# Side-chain swaps in a nanobody against protein-L-isoaspartate O-methyltransferase

This site on an alphaproteobacterial protein-L-isoaspartate O-methyltransferase is rich in alanine, valine, leucine and proline. With few polar side chains available, a binder has to find its grip on nonpolar surface and exposed backbone. All structures and binding outcomes here were computed, and none was measured in an assay.

Target: MTEPNFAAMRAAMVENQLRTSDVNDVRVIAAMAQVPREAFVPVTRQAMAYIDRPVPLADGRALNPPLATGRLLTEAAVRRGEKVLLVGAATGYTAALLAAMGAQVTAVDDAALLTPDGTSSVAPLAGVTLAPGTLAGGAPANGPYAVIIIDGAIEEVPGALVEQLGDGGRMATGLIDKGVTRLAIGRKSGDAFGLTHVADIEMVVLPGFARPKTFVF

Starting nanobody: QVQLVETGGGLVQAGGSLRLSCAASGSTSRILSMGWFRQAPGKEREFVATILSFADNTYYADSVKGRFTISRDNGKNMVYLQMHSLKPEDTAIYYCAAARAGESPVRLFKTYWGQGTQVTVSS

In silico complex, binder last:
């Protein structure tokens, strides 16, 4: 039985989707050329791993389109050796990219998506520490972080995540408002934190970040 | 399934060297990283070193940094731990571990463990 040529699909993703669409950080490109994205999707969906669309996962979760991941990481500009909090690790694709880029990653997601069975407190993926928990709660015990990456779109950034960002640190996230998803970059300086919109881009909405409903009378 | 077999353990004097080997077999095409953990008597299993399967990135525990080197053999599904300047506190059972993408659509990783190989460092 012949398997799909995933290496050729990955090369085509890099050359035809990423380089042509403002994914221009050579470290991000190198990581996305190396990491086998097909290993991070359900076996039944591997044929769509390199198409620029979300890949459905369990429980309403999905892996972001490759372009969204590439743009998010390009704007985050992670440097080798930096401590990174990854919020919404899902199957671990973005965690593997960050590890290939040489980051020290703490990856947060629901315990059901992370695989704790038989796992010590030390991450099984080199360079990645798994932190099962709520997405909005982050992983304060391992903080502060030089970079926080929220791997999807959220309605607003929780104060708890801003508190875990180190002074001078940066955050890359998707934001959603009125059905439009946007890539945004946050920066922290002293007590101040601000977000700048970068681009409208399709990103998967992450659970657990809904704004409290506002009652106006 | 992945099977891991460690070799190379033994008795060595303090200051000596050993090289541990780990052979992976079975469904190895989806292995994402391999590494070494160790467990001394009465202690919890602790991380030693890991290496990515798709890149040359390596990670070490502070207690072994500069003394141990992890490497892999492309195409043979082998990982090695070269240990230098061994100390009595390095005495432990050394376990090979592999993180493999899960077979279930909802599970990220499955960690496989070898049976371990004893390293004893005499003073």

Numbering is sequential along each chain and follows no antibody scheme. Swaps were made in the baseline, the best binder up to that point.

## F54Y and F109I

Phe54 in CDR2 lay against target Val35, Pro36 and Ala96, and Phe109 in CDR3 against target Phe40, Pro124 and Leu125. The swaps left predicted binding about the same, and the baseline stood. Tyr54 added a hydrogen bond to the target's Ala96 backbone, while Ile109 lost target Phe40. The two effects may have cancelled.

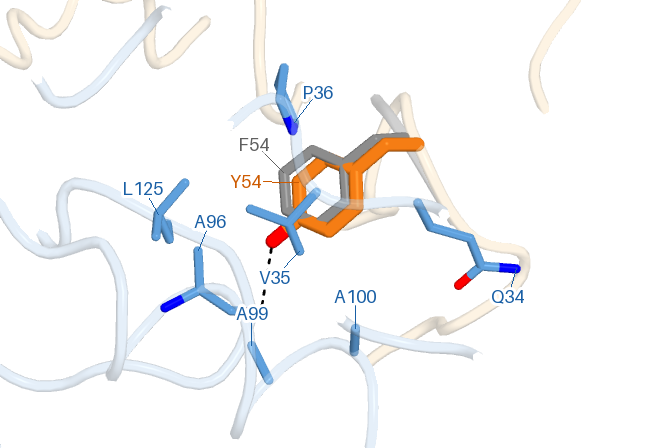
F54Y near target Val35, Pro36 and Ala96, with the old side chain gray, the new one orange and target residues blue. Each close-up shows one of several predicted models, with close polar atoms joined by dashes; the description keeps to bonds found in a majority of the models.

## Y59T and A101E

Tyr59 in CDR2 hydrogen-bonded to the target's Ala99 backbone and covered its Ala126 and Gly127. Ala101 in CDR3 touched target Ala39. This design underperformed the baseline in the prediction. Thr59 bonded to the target's Gly127 backbone instead, and Glu101 still met Ala39. Shortened reach or a charge beside nonpolar surface could have been responsible.

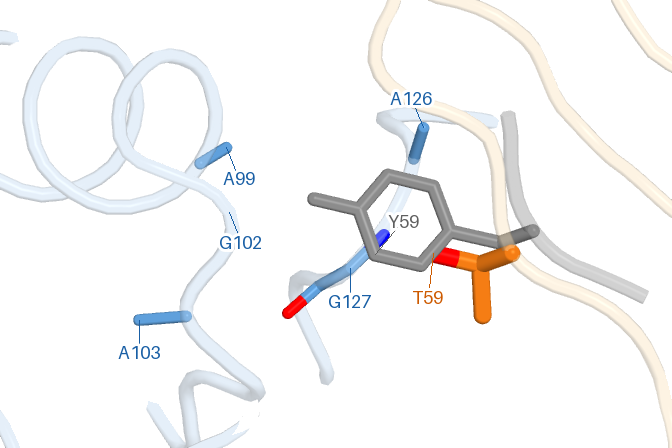
Y59T near target Ala99, Ala126 and Gly127.

## S33N and Y59A

Ser33 in CDR1 hydrogen-bonded to the backbone of target Pro124 and Ala126, and Tyr59 to that of target Ala99. Once swapped, the binder was predicted to bind less readily. Asn33 lost the bond to Ala126, and Ala59 only grazed that residue. Fewer backbone bonds plausibly loosened the fit.

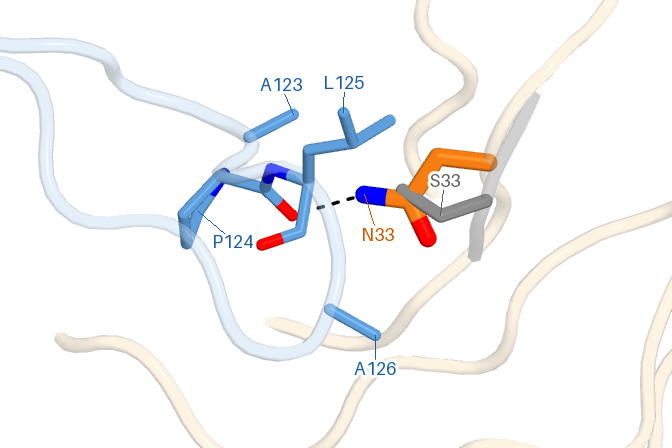
S33N beside target Pro124, Leu125 and Ala126.

## T50S and L108W

Thr50 in CDR2 touched target Ala126, and Leu108 in CDR3 touched only target Thr91. The result was a computed gain in affinity, and this design became the baseline. Ser50 kept its contact. Trp108 spread across target Ala89, Thr91, Gly92, Ala95, Leu114, Val128 and Leu130, and paired backbones with Leu113. The broad indole probably filled a hydrophobic pocket, although neither swap was tried alone.

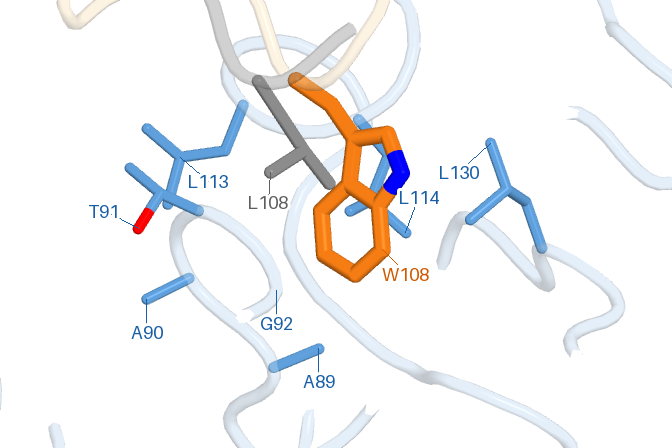
L108W among target Thr91, Gly92, Leu114 and Leu130.

## F54A and W108F

Phe54 covered the target's patch around Val35, Pro36 and Ala96, while Trp108 occupied the pocket. With these swaps, the binder was expected to bind far less avidly. Ala54 reached only target Gln34 and Val35. Phe108 retained most pocket contacts but lost target Val128. Burying less nonpolar surface at both places was the likely cost.

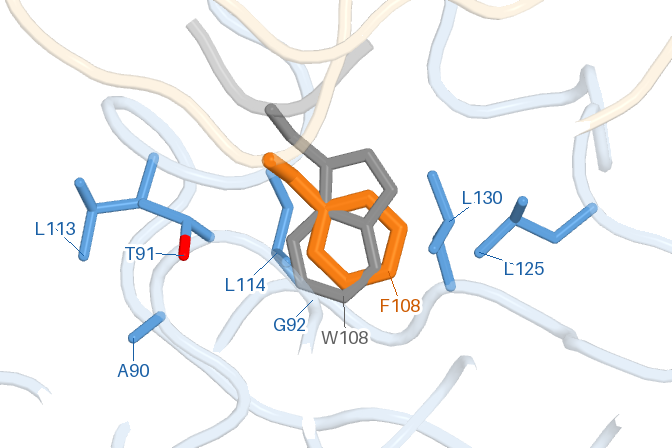
W108F among target Thr91, Leu114 and Leu130.

## L32P and A101P

Leu32 in CDR1 rested on target Phe40, and Ala101 on target Ala39. The prolines made the modelled binder less sticky. Both kept their partners, with Pro32 adding target Leu125 and Pro101 adding Phe40, so contacts did not explain the loss. Proline may have strained the loops.

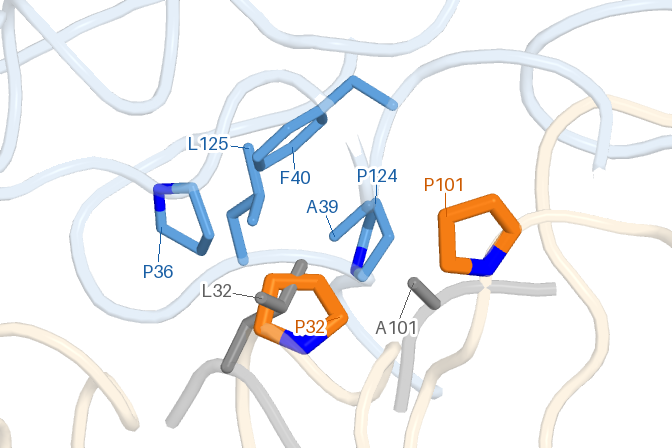
L32P and A101P near target Ala39, Phe40 and Leu125.

## S33T and L52S

Ser33 bonded to the target backbone at Pro124 and Ala126, and Leu52 in CDR2 nestled against target Ala99, Leu125 and Ala126. This design fell far below the baseline in predicted binding. Thr33 made no hydrogen bonds to the target, and Ser52 scarcely reached it. Crowding at 33 and lost hydrophobic bulk at 52 may both have mattered.

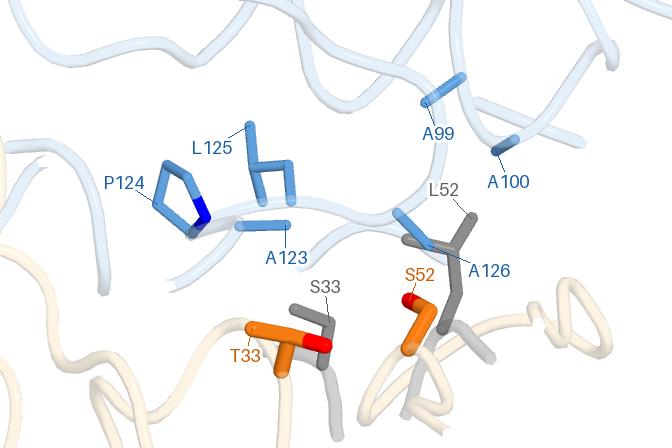
S33T and L52S near target Ala99, Pro124, Leu125 and Ala126.

## S33G and Y59Q

Ser33 still held the target backbone at Pro124 and Ala126, and Tyr59 held it at Ala99. After the swaps, the binder was predicted to bind far more readily and became the baseline. Gly33 hardly contacted the target, but binder Ser50 took over bonding to Ala126 and joined binder Ala97 against Pro124. Gln59 bonded to the target's Gly127 backbone, as Thr59 had in a weaker design, so that bond alone was no explanation. Removing the side chain at 33 may have let the target loop settle closer.

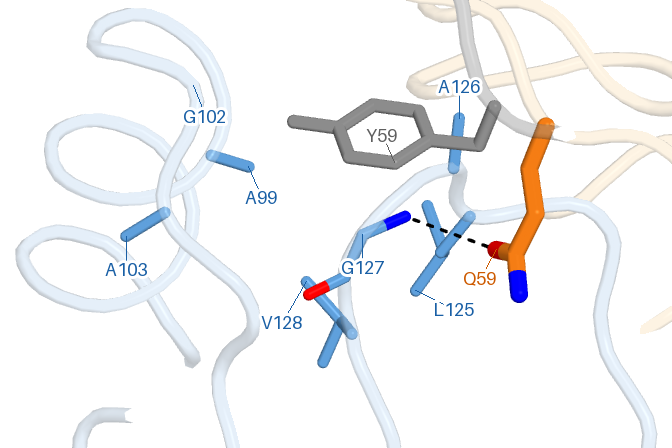
Y59Q near target Ala99, Ala126 and Gly127.

## E103D and W108P

In CDR3, Glu103 touched target Val43, and Trp108 filled the pocket while hydrogen-bonding to target Thr91 and Leu113. The calculation gave a loss in affinity. Asp103 kept Val43, but Pro108 reached only Thr91 and Leu114 and made neither bond. Proline lacks both the indole's bulk and a backbone NH, which probably contributed.

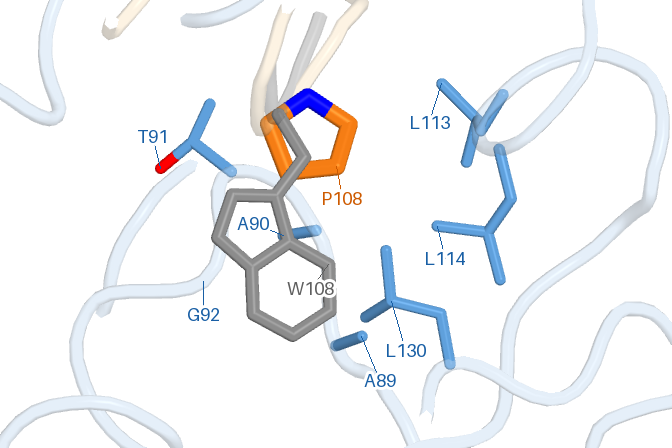
W108P near target Thr91, Leu113 and Leu114.

## L52I and Q59V

Leu52 sat against target Ala99, Leu125 and Ala126, and Gln59 bonded to target Gly127. With this pair, the binder was expected to bind far less avidly. Ile52 kept the same neighbors, but Val59 lost the Gly127 bond and binder Ser50 lost its bond to Ala126. The β-branched side chains may have disturbed this polar network.

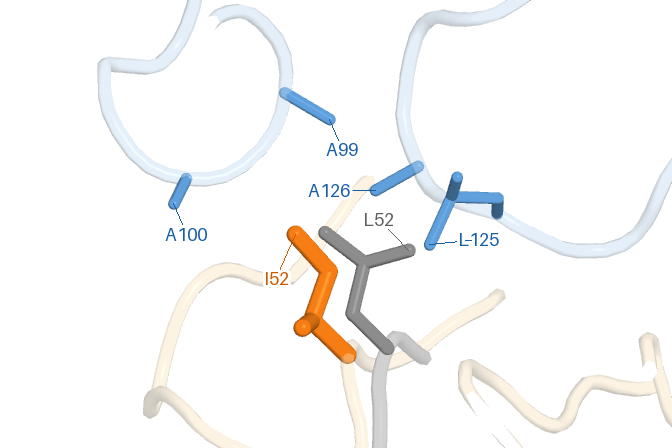
L52I against target Ala99, Leu125 and Ala126.

## P105M and V106G

In CDR3, Pro105 had no stable target contact by this stage, and Val106 only brushed target Leu113. The swaps rendered the modelled binder stickier and were carried forward. Met105 reached target Phe40, Val41, Pro42 and Thr91, while Gly106 stayed marginal. Methionine's long, flexible chain likely suited this mostly nonpolar patch, perhaps helped by a freer backbone at 106.

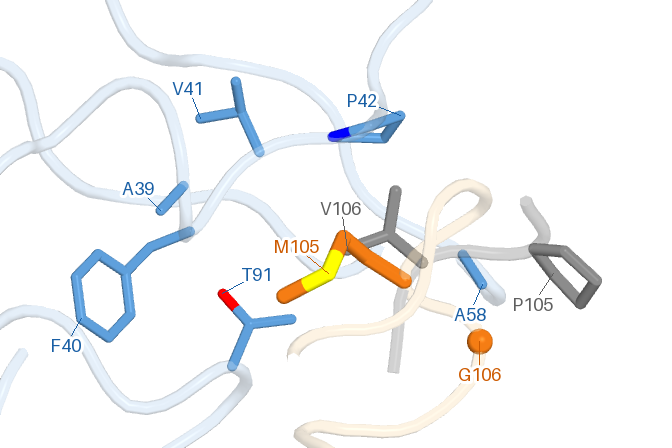
P105M and V106G near target Phe40, Pro42 and Thr91, with the old binder superimposed on the new pose.

## S50L and G106N

Ser50 touched target Pro124 and bonded to the Ala126 backbone, while Gly106 skimmed target Ala112 and Leu113. In the prediction this design performed like the baseline, which was retained. Leu50 kept both neighbors without the bond, and Asn106 remained peripheral. Extra nonpolar burial may have offset the lost bond.

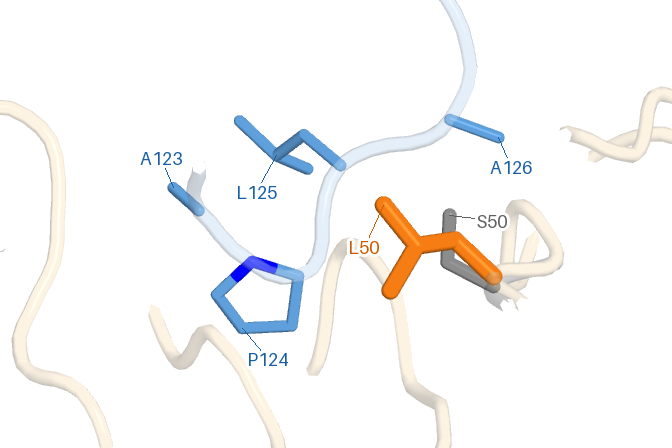
S50L beside target Pro124 and Ala126.

## R30K and G35P

Arg30 in CDR1 bonded to the backbone of target Glu38, Ala39 and Val41, and nearby Gly35 grazed target Pro124. The altered binder was predicted to bind far less readily. Lys30 made none of those bonds, presumably lacking the spread of donors that guanidinium offers. Pro35 may also have distorted its strand, since binder Met34 lost its backbone bond to Pro124.

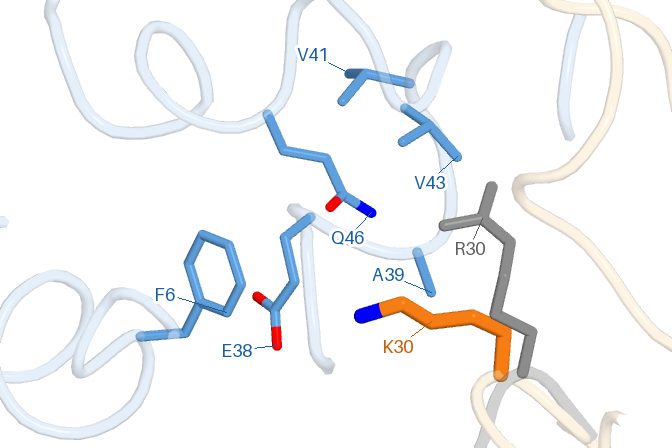
R30K near target Glu38, Ala39 and Val41.

## A55P and T58I

In CDR2, Ala55 touched target Ala100, and Thr58 brushed target Ala126. The outcome was a large computed loss in affinity. Pro55 moved to target Gln34, Ile58 found no lasting partner, and binder Met34 and Ser50 lost contacts with target Pro124. These more distant losses suggested a shifted pose.

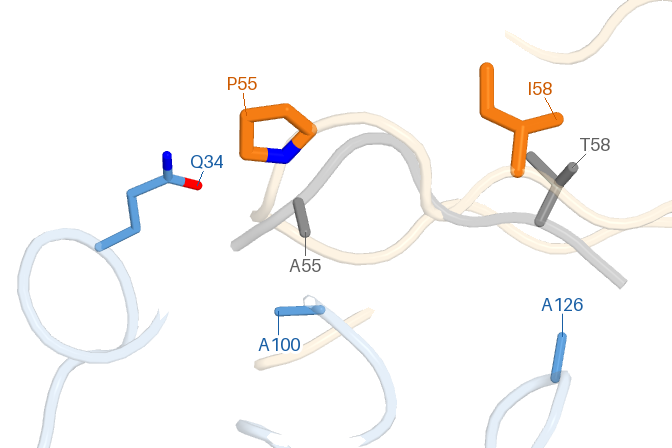
A55P and T58I near target Gln34, Ala100 and Ala126.

## R30Y and M105V

Arg30 gripped the target backbone at Glu38, Ala39 and Val41, and Met105 spanned target Phe40 to Pro42 and Thr91. With these swaps, the binder was expected to bind less avidly, and the baseline stood. Tyr30 bonded to Glu38 but lost the backbone network, and Val105 reached only target Pro42 and Ala58. Both probably lacked the flexible reach of the residues they replaced.

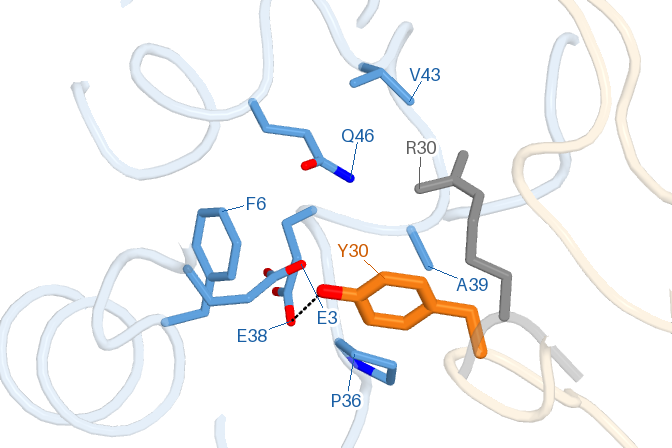
R30Y near target Pro36, Glu38 and Ala39.

## What the target wants

The best design carried S33G, T50S, Y59Q, P105M, V106G and L108W. It was predicted to bind far better than the starting nanobody, with a confidently modelled interface.

Final nanobody: QVQLVETGGGLVQAGGSLRLSCAASGSTSRILGMGWFRQAPGKEREFVASILSFADNTQYADSVKGRFTISRDNGKNMVYLQMHSLKPEDTAIYYCAAARAGESMGRWFKTYWGQGTQVTVSS

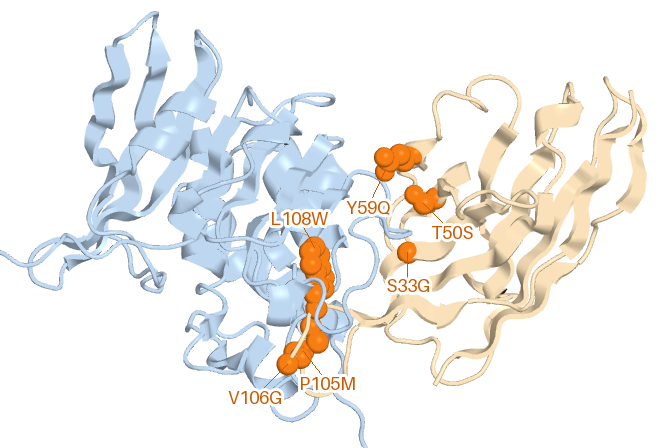
The final complex, target pale blue and binder pale orange, with side chains that differ from the start as orange spheres.

Swaps came in pairs, so preferences at single positions remain inferences. The predictions favor well-fitted hydrophobic side chains on the binder: tryptophan at 108 in the pocket by target Leu114 and Leu130, methionine at 105 by target Phe40, an aromatic ring at 54 over target Val35 and Pro36, and leucine at 52 against target Leu125.

They also favor donors that reach the target's backbone, notably binder Arg30 and Gln59, along with glycine at 33 beside the target's Pro124 loop. Binder positions 50 and 106 appeared more tolerant. The predictions argue against shrinking the hydrophobic anchors, replacing Arg30, enlarging residue 33, shortening residue 59, or introducing proline at the loop positions tried.